# Reshaping a minibinder against Vibrio YjaB

The target is YjaB, a putative N-acetyltransferase from Vibrio. The site takes in a helical surface bearing both greasy and polar side chains, along with neighbouring strands and loops that offer aromatic rings, isoleucines and lysines.

Target sequence: MYIKKAEVEDIEKIIELVVEVARHDIFPGLTEEGQAYFLSVVANEVRVSVLGADYQSVKLVIDGQLLGFAAIKKGHYITKLFVAGCIQGCGIGRKLLDHLISEFVTSETLALKASPNAVAFYQANGFSIEGQEEEINGIRYIPMKRVLSEMTQRAG

Starting binder, 72 residues: MGVYARIMEEQFRKLEESGGKEEALRELKLLRFSLIFMYKFDGDLMDEKEKRQLEEAVEAIERRIKEYLARR

A model of the two together, with the target as the first chain:
Amino acid sequence: MYIKKAEVEDIEKIIELVVEVARHDIFPGLTEEGQAYFLSVVANEVRVSVLGADYQSVKLVIDGQLLGFAAIKKGHYITKLFVAGCIQGCGIGRKLLDHLISEFVTSETLALKASPNAVAFYQANGFSIEGQEEEINGIRYIPMKRVLSEMTQRAG
Amino acid sequence: MGVYARIMEEQFRKLEESGGKEEALRELKLLRFSLIFMYKFDGDLMDEKEKRQLEEAVEAIERRIKEYLARR
């Protein structure tokens, strides 16, 4: 297993991973309209996360298979965290999160917009709900925040 | 060059190489829709420079759509 910077050549595989994970983990909580919106925008969201100068993004690879993707914006805002269903519950999501924190975080706080299915995962990892659930175009999210100690002073 | 312009210009290049008018219009509308969604969803995370870069990309896409609609 290794975690490395996501590259342009990885984008199509990352999109496939994100769509697969979303169908199982996110779509059950969405309307058909929300599912369609998610599918219509996700490819360009991944491209922005991999290509954008303000983003750092990583892939997780096991036995030559891309099984995880994570991205952070401006050293404090997590925009993507996805782990393939076949390796969920093995602590891999935490490993990706810890990697983002150790390598890229430059702030005393982390923020994100969690899908409802992921709230428990982030609470177990030190995040608190910061606001009420919101919805845009049938896509639901809950703002969450984590206050970091001194261990993140010069991540990256 | 901002990331929105980079994605947009790559899409413009691909569509000039491969597409018929209908496919080009569909792909440009999808790209425009994606950028508008990102502005809504992540706008609170954007500074004024990034917002302007995104708006400029949306405007350029809209102009390209009009160009395709005007083709015979």

The binder's first helix lies against target R47, V48 and L51. Its second runs from target Y37 and V41 toward I136 and K113, and the following loop and third helix reach target Y77, K74 and K73. All structures here are computed, and each shift in binding reflects a prediction of the interface, not a measurement.

## D42H

Binder D42, in the second helix, only grazes target K113. The D42H variant is predicted to bind more avidly than the starting design and becomes the running best.

The histidine hydrogen-bonds to target E45 and Y77 and rests against the tyrosine, although binder S34 loses a bond to the target backbone. An imidazole can donate a hydrogen bond where a carboxylate cannot, which probably suits the acidic neighbour.

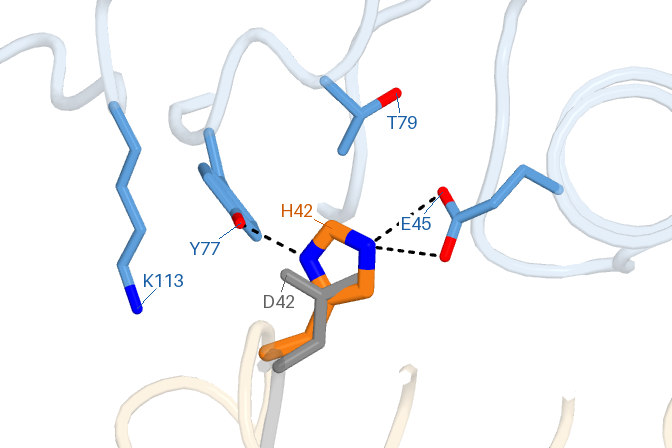
D42H beside target E45, Y77, T79 and K113, with the old side chain gray, the new one orange and target residues blue. Each close-up shows one of several predicted models, with close polar atoms joined by dashes; only those that persist from model to model count as bonds in the text.

## Q11Y, K40A and F41V

Binder Q11 has no lasting contact, and K40 leans on target I136. Binder F41 touches target K113, I136 and Y141, and its backbone bonds to K113. One would expect this candidate to bind more tightly than the running best, and all three changes carry forward.

Binder Y11 hydrogen-bonds to target N44, A40 nearly lets go of I136, and the new valine keeps the K113 bond and Y141 contact. Binder L45 gains a backbone bond to target K73, while binder D44 loses its salt bridge to K113. Smaller side chains may let the helix settle differently, but no single change can take the credit.

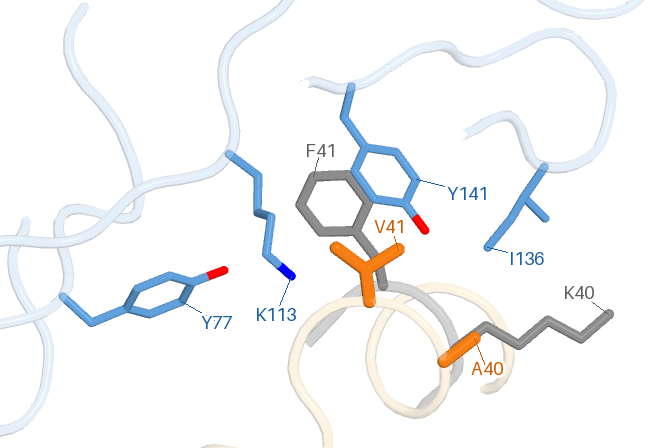
F41V and K40A with target Y77, K113, I136 and Y141.

## L31F, F33L and E50M

Binder L31 brushes target N44, while F33 nestles among target Y37, V41, I136, N137 and I139. Binder E50, in the third helix, forms a salt bridge with target K73, close to the like-charged D54. Predicted affinity falls sharply, and the running best stands.

The binder can no longer be placed with confidence. Losing either the aromatic ring or the salt bridge could be responsible, as could the added bulk at position 31.

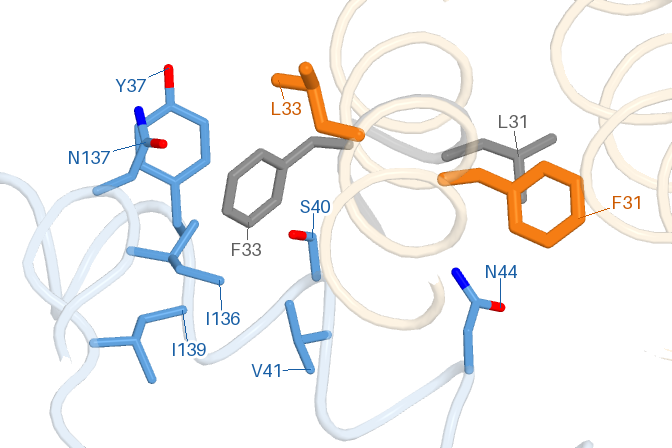
F33L and L31F, laid onto the earlier pose, with target Y37, V41, N44 and I136.

## V3S and H42W

Binder V3 sits against target V48, L51 and G52, and H42 bonds to target E45 and Y77. The sequence containing both changes is modelled as binding far more loosely and is dropped.

The serine trades greasy contacts for hydrogen bonds to target A53 and D54. The tryptophan touches target Y77, T79, L112 and K113 but loses the histidine's bonds, and binder L45 loses its bond to K73. Either exchange may be costly, since each removes a good chemical match.

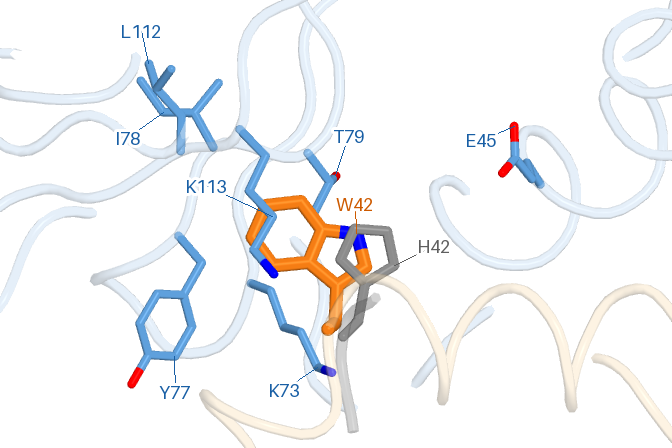
H42W with target E45, Y77, T79, L112 and K113.

## R6V, I7R and E50P

Binder R6 lies on target L51, I7 on target R47 and V48, and E50 pairs with target K73. This variant is expected to bind much less avidly than the running best, so it is set aside.

No reliable binding mode emerges. An arginine at position 7 would bring positive charge toward target R47, while proline removes the salt bridge and may disturb the third helix. These effects cannot be separated here.

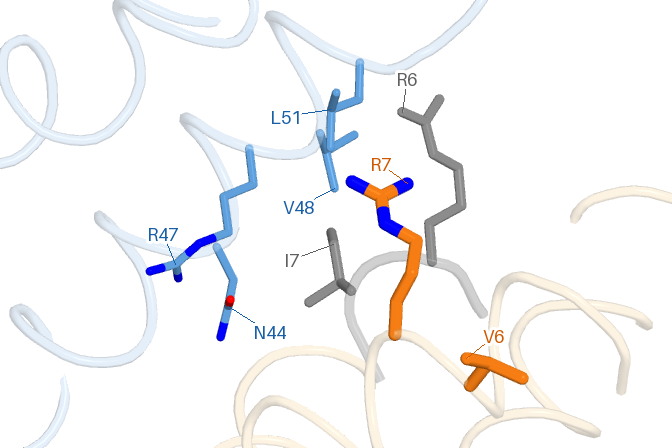
I7R and R6V, laid onto the earlier pose, with target N44, R47, V48 and L51.

## S34A and L45Y

Binder S34 touches target S40 and V41 and hydrogen-bonds to N44. In the binder's loop, L45 rests on target Y77, with its backbone bonded to K73. One would expect tighter binding from this pair, and the candidate becomes the running best.

Alanine keeps the serine's neighbours without the hydrogen bond. The tyrosine retains the leucine's contacts and extends to target H76 and A111. The ring's broader coverage is a plausible reason, though alanine's preference for helices could also contribute.

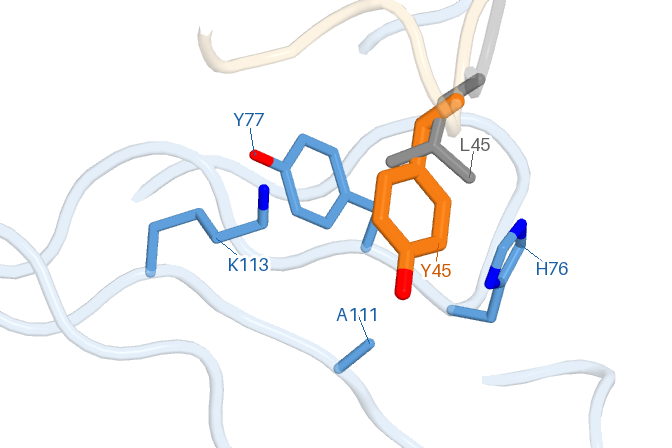
L45Y with target H76, Y77, A111 and K113.

## F37W

Binder F37 lies against target V41, I136 and I139. With tryptophan here, predicted affinity is about level, so phenylalanine stays.

The indole keeps those partners and reaches target Y141 as well. This hydrophobic patch apparently accepts a larger ring without rewarding it.

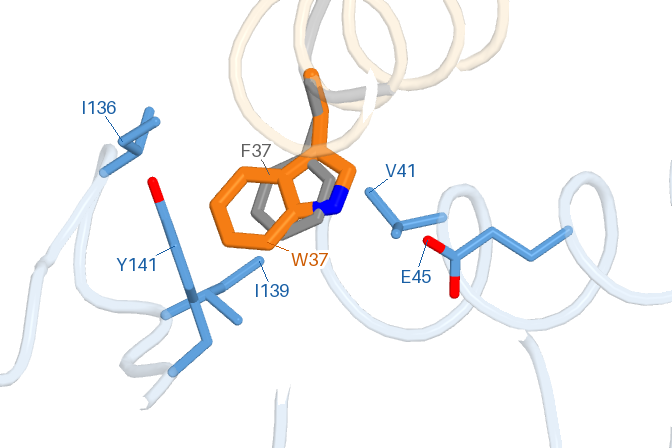
F37W with target V41, E45, I136, I139 and Y141.

## D47S

Binder D47, in the loop, makes a salt bridge with target K74. The serine-containing sequence is computed to bind with much the same tightness, and the running best is kept.

Serine finds no steady partner, so the bridge seems dispensable. Charge pairs on a protein surface often gain little over being solvated separately.

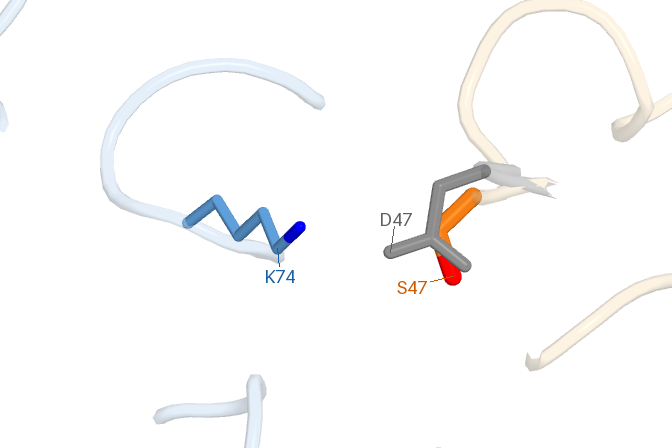
D47S beside target K74.

## E50A

Binder E50 pairs with target K73 while sitting near the acidic D54. The E50A variant is predicted to bind far less avidly than the running best and is not kept.

This one change leaves the binding mode uncertain. Alanine suits a helix and would relieve any repulsion from D54, so the lost bridge to K73 is the likeliest cause. That could also account for the earlier candidates carrying E50M and E50P.

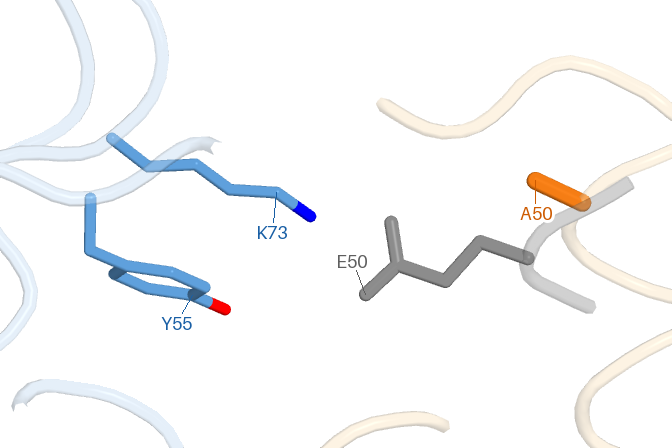
E50A, laid onto the earlier pose, with target Y55 and K73.

## Y11K, L30A and M38I

Binder Y11 bonds to target N44. Binder L30 touches target A36 and Y37 and makes a backbone bond to S40, while M38 covers target N44, E45 and V48. One would expect this candidate to bind about as tightly as the running best, which stays in place.

The lysine has no stable contact, the alanine gives up A36 and the isoleucine gives up V48. Meanwhile binder F37 picks up target Y141, and binder A40 and V41 meet target I136. The losses may be minor, or these gains may offset them.

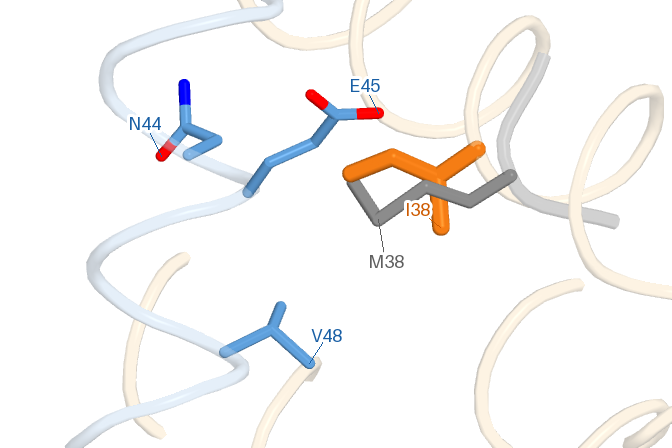
M38I with target N44, E45 and V48.

## L30I, A34N and Y45V

Binder L30 engages target A36, Y37 and S40, and A34 fits against target S40, V41 and N44. Binder Y45 spans target H76, Y77 and A111. Predicted affinity decreases, and the changes are discarded.

The isoleucine keeps only Y37. The asparagine hydrogen-bonds to S40 and N44, while the valine loses H76 and A111 but retains Y77 and the backbone bond to K73. Binder D44 regains its bridge to target K113, and binder I7 leaves target V48. The new polar contacts may not repay the lost packing, though no change is isolated.

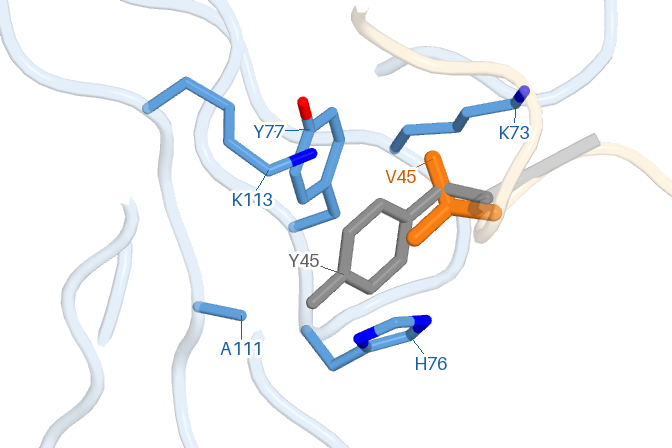
Y45V with target K73, H76, Y77, A111 and K113.

## E50R

Binder E50 has target K73 as its salt-bridge partner and target D54 as a like-charged neighbour. The sequence containing arginine is predicted to bind much more loosely, so glutamate remains.

The model cannot settle on a placement. Arginine could in principle pair with D54, but it would also face the positive K73. Together with E50A, this suggests that the lysine is the partner that matters.

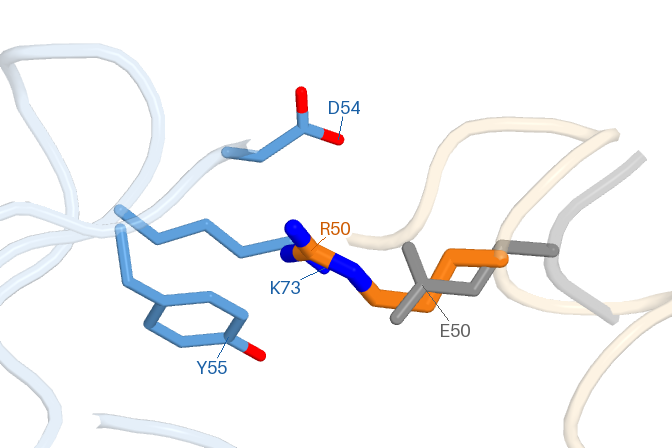
E50R, laid onto the earlier pose, with target D54, Y55 and K73.

## L31G

Binder L31 makes only glancing contact with target S40 and N44. The L31G variant is predicted to bind less avidly than the running best and is left behind.

Glycine still grazes S40, and binder Y11 loses its bond to N44. Since an earlier candidate shed that bond without net cost, the contacts explain little. Glycine may instead loosen the second helix or the binder's own packing.

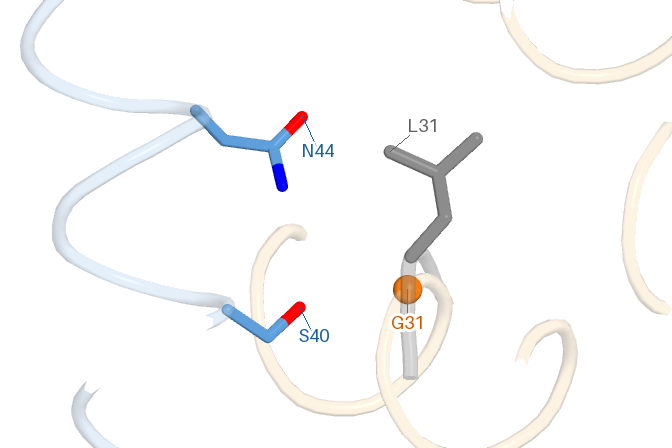
L31G with target S40 and N44.

## A40L

Binder A40 is barely within reach of target I136. One would expect the leucine variant to bind roughly as tightly as the running best, and alanine is retained.

Leucine does make firmer contact with I136, but covering this edge of the hydrophobic patch seems to add little.

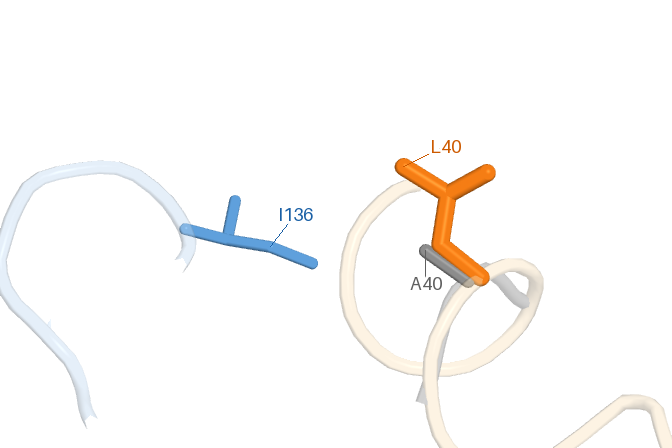
A40L beside target I136.

## V3L

Binder V3 is tucked against target V48, L51 and G52. Modelled affinity decreases with leucine, so the running best is unchanged.

Leucine touches the same residues, but binder Y4 loses target V48 and binder R6 loses target L51. The longer side chain probably props the first helix away from the surface.

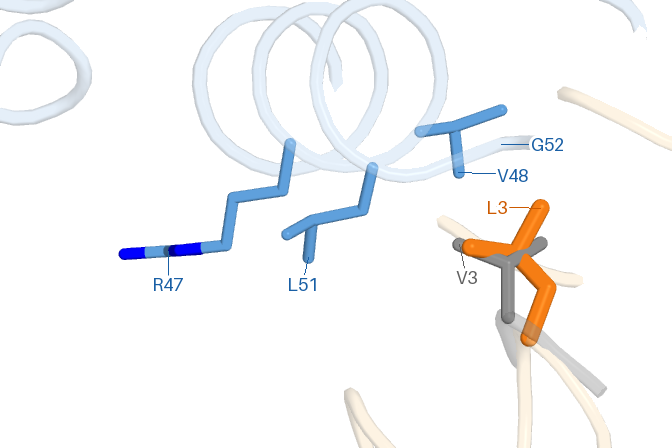
V3L with target R47, V48, L51 and G52.

## V3Y and A34D

Binder V3 contacts target V48, L51 and G52, while A34 lies against target S40, V41 and N44. The sequence containing both changes is computed to bind far more loosely and is not adopted.

The binder shifts on the target. The tyrosine bonds to target N44 and lies along R47, V48 and L51, while binder R6 and I7 lose their contacts. The aspartate ends up near the like-charged target E45. Both crowding and repulsion are plausible causes.

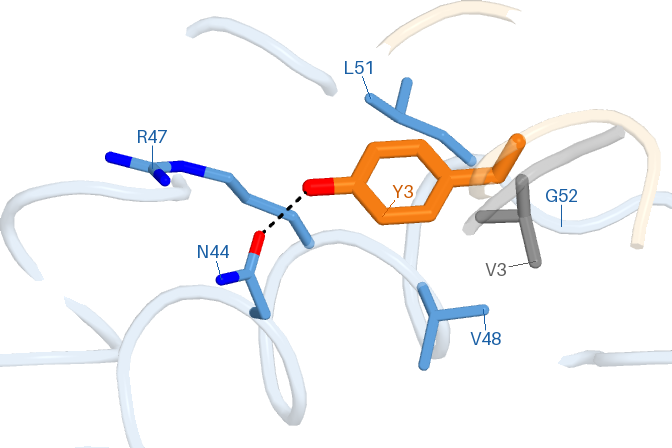
V3Y with target N44, R47, V48, L51 and G52.

## What YjaB wants from a binder

The best design overall carries Q11Y, S34A, K40A, F41V, D42H and L45Y. It is predicted to bind far better than the start, with a confidently modelled interface.

Final sequence: MGVYARIMEEYFRKLEESGGKEEALRELKLLRFALIFMYAVHGDYMDEKEKRQLEEAVEAIERRIKEYLARR

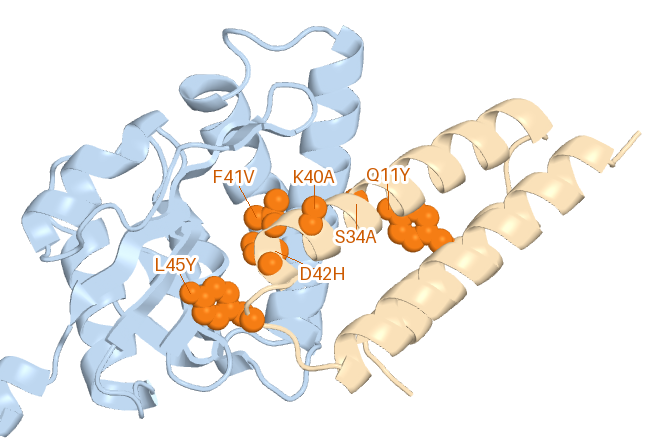
The final complex, with the target pale blue, the binder pale orange and side chains that differ from the start as orange spheres.

The predictions most clearly favor glutamate at binder position 50, facing target K73, and histidine at 42, bonding to target E45 and Y77. They also favor a compact valine at 3, against target V48 and L51. Binder F33 and F37 cover the hydrophobic patch around target V41, I136 and I139, and tryptophan serves equally at 37. Alanine at binder 34 and tyrosine at 45, over target H76 and Y77, are favored as a pair.

Binder positions 40 and 47 look tolerant, as do 11, 30 and 38 in one combination. The predictions argue against removing or reversing the charge at 50, lengthening the side chain at 3, or putting glycine at 31. Tryptophan at 42 and asparagine or aspartate at 34 are also suspect, though each appears only alongside other changes.